Recognition of an HxlR family transcriptional regulator by a helical minibinder

The surface that the binder covers on this HxlR family transcriptional regulator from Dyadobacter is built from helices, short stretches of strand and a loop. Arginines and a lysine give it positive charge, while the loop and its neighbours expose nonpolar side chains.

Target sequence: MPEADDLKYLRDTLHVMSGKWKLPIMLALSQGNLRFNQIKKYIPGITSRTLTRELRELEMNKIIIRKPHPEGFVGMEYEVTDYCRSFDPVISSMIEWGKRHRQAI

Starting binder, 89 residues: MKEESRKRIERILELLREDENKAKDEYYDFADDIIDNGDFDEDEKEIAAGLFKIVDLFFDIEKSEEEIEELKEKRLDELEKKFKELINQ

The binder's second helix runs from target S48 and R49, past F36 and N37, to R35. Its third helix meets the target loop around F73 and V74 and continues toward R66 and R56. Every structure and outcome here is a computational prediction, not a laboratory result. Each candidate carries substitutions in the binder and is compared with the reference, the best design so far, which at first is the starting binder.

With N to D at position 21 and D to N at position 56, the binder is predicted to grip the target about as well as the reference. Residue 21 trades a hydrogen bond to the backbone of target R49 for a salt bridge with its side chain, while residue 56 trades its salt bridge with target R66 for a hydrogen bond. The effects may cancel, or both may be small. The reference stands.

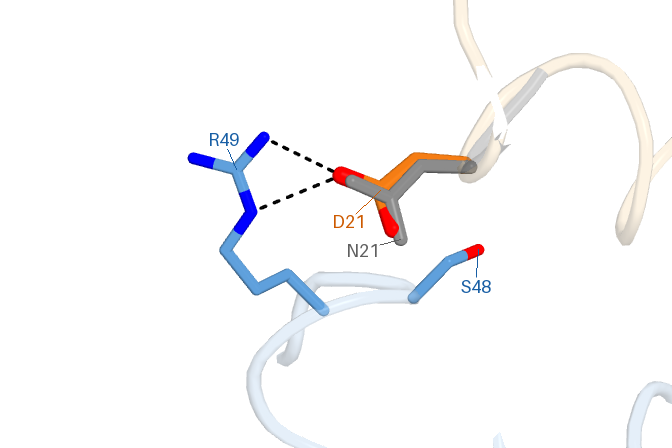
N to D at position 21, with the old side chain in gray, the new one in orange, and target S48 and R49 in blue. These views use one predicted model apiece and draw its polar contacts as dashes; the text goes by what most predictions agree on, which may be fewer bonds.

When it comes to D to N at position 25, Y to W at position 27 and D to Q at position 29, predicted binding gets worse. Binder N25 hydrogen bonds to target K40 and S48 but has no charge to pair with the lysine. The tryptophan rests on target V74 without the tyrosine's hydrogen bond to its backbone, and the glutamine gives up the bond to target N37. Any of these losses could matter, and the substitutions are dropped.

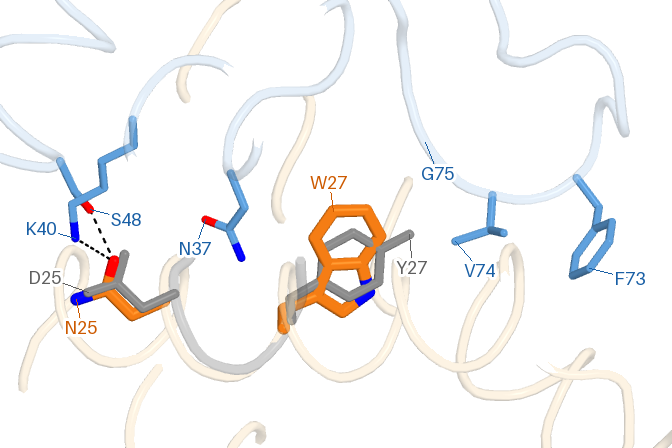
D to N at position 25 and Y to W at position 27, with target N37, K40, S48 and V74.

For D to Y at position 36 and A to M at position 49, modelled binding deteriorates relative to the reference. The tyrosine lies against target R35 and hydrogen bonds to it and to H69, but the salt bridge at position 36 is gone and binder I35 leaves the arginine. The methionine meets target F73, as the alanine did. The new contacts may be a poor exchange for a charge pair.

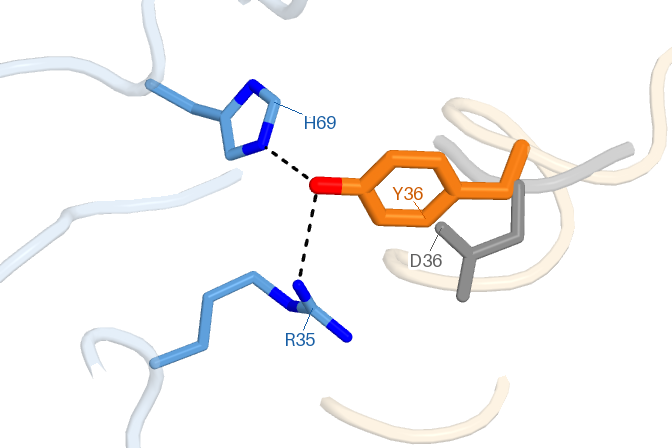
D to Y at position 36, with target R35 and H69.

The candidate with D to E at position 32, F to Y at position 52 and D to N at position 56 looks, in prediction, like a far worse binder than the reference. The original aspartates pair with target R35 and R66, and the phenylalanine covers target F73 through M76. The candidate cannot be placed reliably on the target, so there are no new contacts to explain the decline.

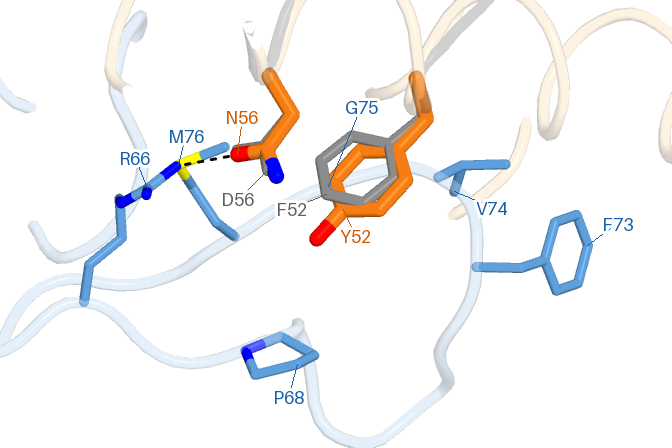
F to Y at position 52 and D to N at position 56, with target R66 and F73 through M76.

A to G at position 48, F to Y at position 52 and F to R at position 58 give a binder expected to be looser than the reference. Residue 48 only skims the target loop in either form. The tyrosine keeps target V74, G75 and M76 but loses F73. Binder residues 58 and 60 lose their backbone hydrogen bonds to target R56, and binder I61 leaves target R56 and E59. Extra packing by binder F59 on target L55 and Y78 apparently does not compensate.

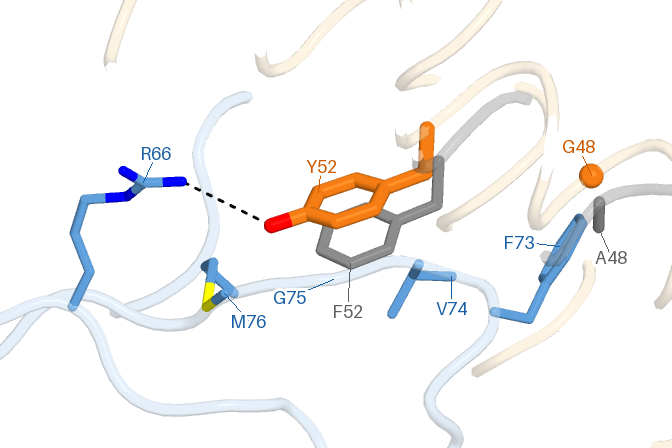
F to Y at position 52 and A to G at position 48, with target F73 through M76.

With F to L at position 52, D to N at position 56 and L to M at position 76, the computed grip is about the same, and the reference is retained. Leucine covers the same stretch as phenylalanine, target F73 through M76, suggesting that a ring is not essential there. Binder N56 again hydrogen bonds to target R66, and binder residue 76 makes no lasting contact. Asparagine at 56 now appears in two neutral candidates, so it is unlikely to explain the earlier steep decline alone.

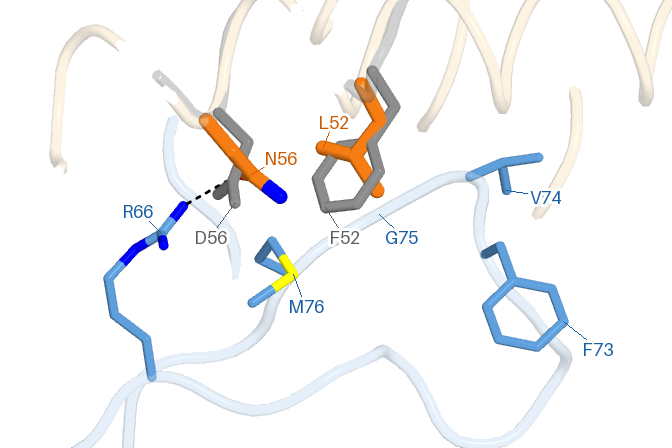
F to L at position 52 and D to N at position 56, with target R66 and F73 through M76.

As for Y to E at position 28 and I to R at position 35, predicted binding weakens. The glutamate still touches target F36, but offers a charge where there was an aromatic ring. The new arginine hydrogen bonds to target H69 and pairs with E77, yet it loses the isoleucine's contact with target V74 and sits close to the target's own R35. Repulsion between like charges and the cost of burying an acid are both plausible causes.

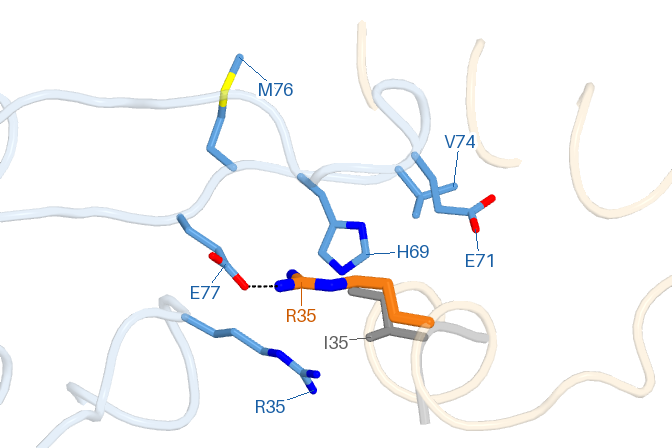
I to R at position 35, with target R35, H69, V74 and E77.

For N to F at position 21 and D to G at position 25, computed binding falls below that of the reference. The phenylalanine spreads over target S48, R49 and T52 but cannot make the asparagine's hydrogen bond. Glycine bonds to target N37 through its backbone, while the aspartate's links to target K40 and S48 disappear. Glycine also tends to destabilize helices, which may add to the cost.

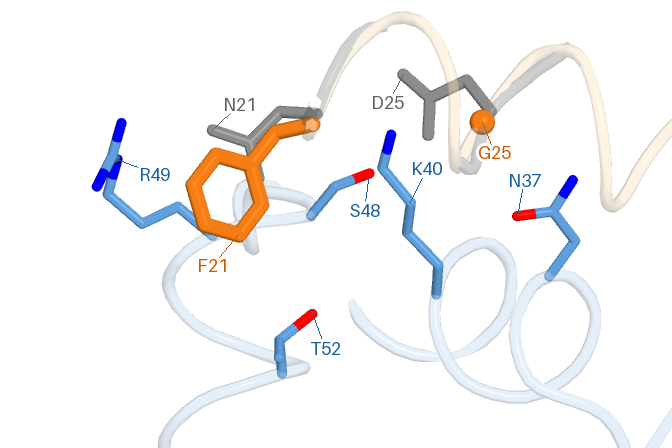
N to F at position 21 and D to G at position 25, with target N37, K40, S48, R49 and T52.

The candidate with K to L at position 24 and D to N at position 29 is modelled as a better binder than the reference. Leucine gives up the lysine's hydrogen bond to target T52 and settles against target S48, while residue 29 keeps its bond to target N37. Binder N21 and D32 gain hydrogen bonds to the target's S48 backbone and N37 respectively, and binder I34 reaches target F73. Removing a positive charge near target R49 may help, although neither substitution is tested alone. Both are carried forward in the new reference.

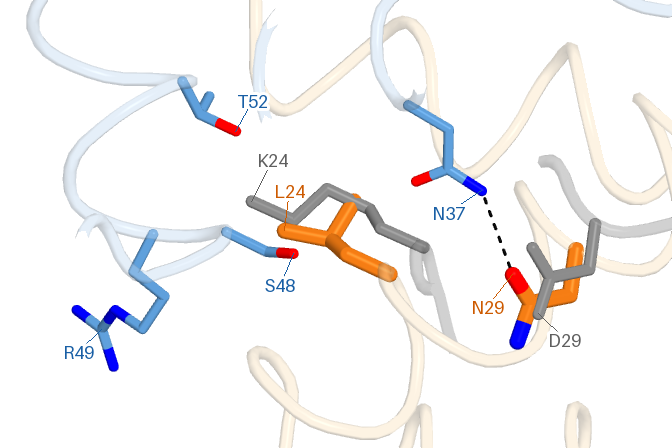
K to L at position 24 and D to N at position 29, with target N37, S48, R49 and T52.

D to S at position 25, Y to A at position 28 and A to Y at position 31 yield a binder predicted to be looser than this reference. Serine hydrogen bonds to target K40 and S48 without the salt bridge, and alanine scarcely reaches target F36. The tyrosine at 31 lies on target H69, G75 and M76 instead of V74, which also loses its contacts with binder Y27 and I35. Bulk seems to have moved from a place where it fits to one where it disturbs the loop contacts.

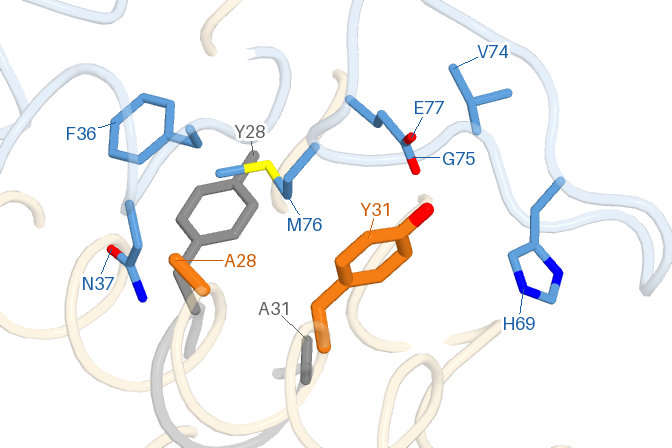
A to Y at position 31 and Y to A at position 28, with target F36, H69 and V74 through M76.

With Y to Q at position 28, A to S at position 48, F to Q at position 59 and I to E at position 61, the binder is expected to grip far worse. Polar contacts appear: the serine bonds to the backbone of target F73, binder Q59 to target R66 and Y78, and the glutamate pairs with target R56. However, residue 59 leaves target F36, L55 and R56, and binder N21 and L24 lose contacts around target S48. Although binder Q28 still touches it, target F36 is deprived of its aromatic partners, a likely part of the loss.

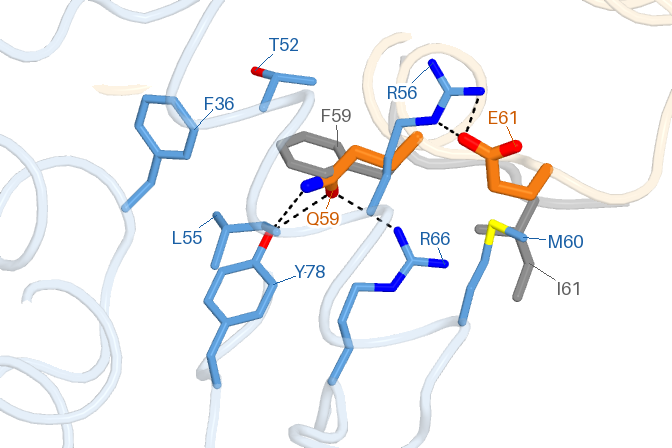
F to Q at position 59 and I to E at position 61, with target F36, L55, R56, R66 and Y78.

When it comes to Y to F at position 28, A to L at position 31 and A to K at position 49, predicted binding gets better. Binder F28 stays on target F36 and adds a backbone hydrogen bond to target N37. Leucine extends the alanine's contact from target V74 to G75, and the lysine keeps contact with target F73. Fuller nonpolar packing is a reasonable explanation, though the credit cannot be divided. This candidate becomes the reference.

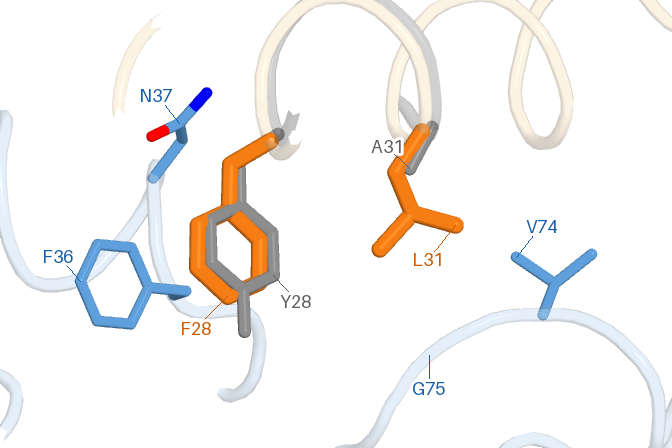
Y to F at position 28 and A to L at position 31, with target F36, N37, V74 and G75.

For I to K at position 61 and K to E at position 81, modelled binding is essentially unchanged, and the reference stays. Binder K61 lies against target E59 and M60, as isoleucine did, and adds a salt bridge with E59. Residue 81 has no stable contact with the target. A charge pair at the rim may gain little over the same charges in water.

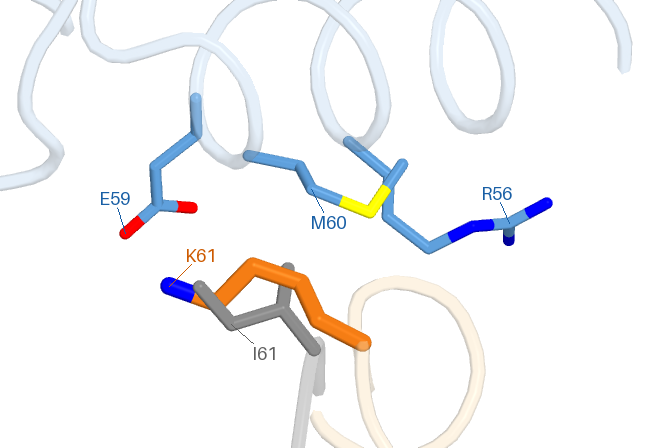
I to K at position 61, with target R56, E59 and M60.

The candidate with F to M at position 28, N to T at position 29, K to V at position 45 and K to Y at position 49 is computed to be a worse binder than the reference. Methionine keeps target F36 and adds M76, and valine keeps target F73. Threonine, however, loses the hydrogen bond to target N37, and residue 49 shifts from target F73 to G72. The lost bond may contribute, as may the weaker helix preference of threonine and valine.

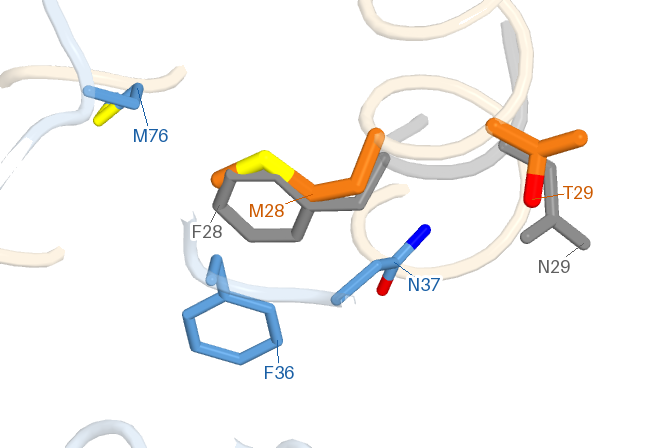
F to M at position 28 and N to T at position 29, with target F36, N37 and M76.

F to Y at position 58 and D to Y at position 60 give a binder predicted to be on par with the reference. Residue 58, previously in glancing contact, now rests on target R49 and T52 and forms backbone hydrogen bonds with them, while residue 60 drifts from the target. Elsewhere, binder F59 exchanges target R66 and Y78 for L55 and M76. Gains and losses appear to balance, and neither substitution is kept.

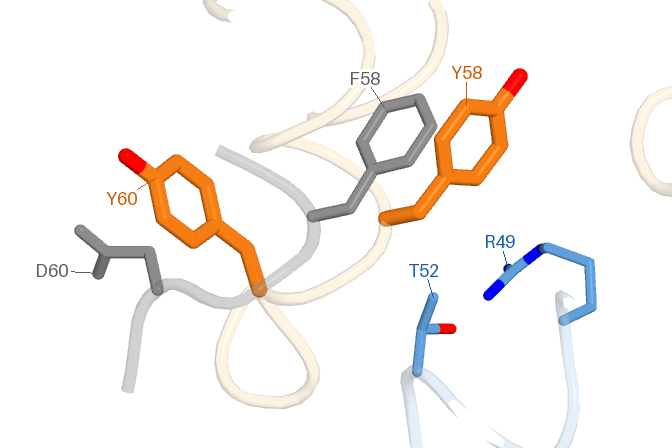
F to Y at position 58 and D to Y at position 60, with target R49 and T52.

With N to D at position 29, I to L at position 35, V to F at position 55 and I to K at position 61, the binder is predicted to grip the target better. Residue 29 still bonds to target N37, residue 35 still meets target R35 and H69, and residue 61 still lies on target E59 and M60, here without a salt bridge. Binder residue 55 makes no lasting contact in either form. Binder A48 gains target F73 and binder F59 trades target Y78 for L55, but such small shifts do not clearly explain the result. All four substitutions are kept.

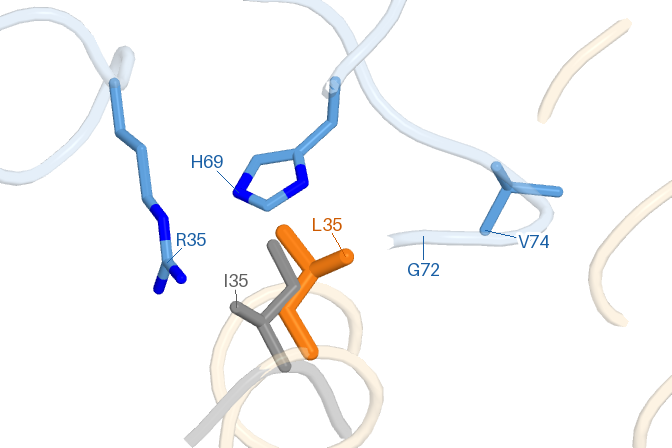
I to L at position 35, with target R35, H69, G72 and V74.

This candidate is the best overall and is predicted to bind far better than the starting binder. It differs from the start in having L24, F28, L31, L35, K49, F55 and K61, with position 29 back at aspartate.

Final binder: MKEESRKRIERILELLREDENKALDEYFDFLDDILDNGDFDEDEKEIAKGLFKIFDLFFDKEKSEEEIEELKEKRLDELEKKFKELINQ

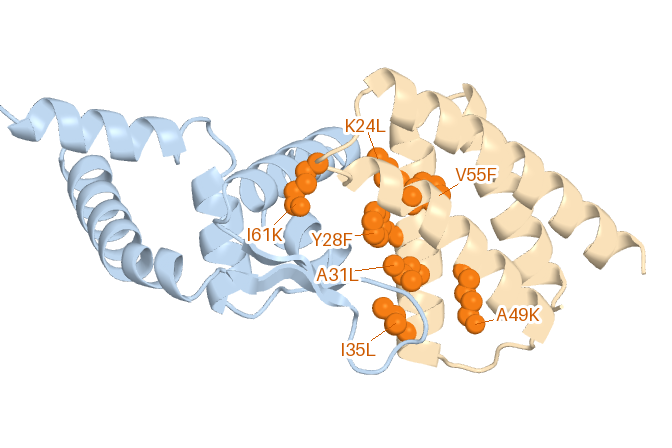
The whole final complex, with the target in pale blue, the binder in pale orange and the side chains that differ from the start as orange spheres.

The predictions favor a nonpolar centre bordered by acidic side chains, although every candidate combines substitutions and preferences at single positions remain inferences. At the centre, they favor aromatic residues at binder positions 28 and 59 against target F36. Along the target stretch from H69 to M76, they favor medium aliphatic side chains at 31 and 35, and phenylalanine or leucine at 52. Around these, they favor aspartate at 25 for target K40 and S48, aspartates at 32 and 36 for target R35, and aspartate or asparagine at 21, 29 and 56 for target R49, N37 and R66 respectively. Leucine is favored at 24, and position 61 accepts isoleucine or lysine.

The features to avoid, each seen only in candidates with weaker predicted binding, are an uncharged residue at 25 or 36, a nonaromatic residue at 28 or 59, tyrosine at 31 or 52, arginine at 35 beside the target's own arginine, and a side chain at 29 that cannot keep the hydrogen bond to target N37.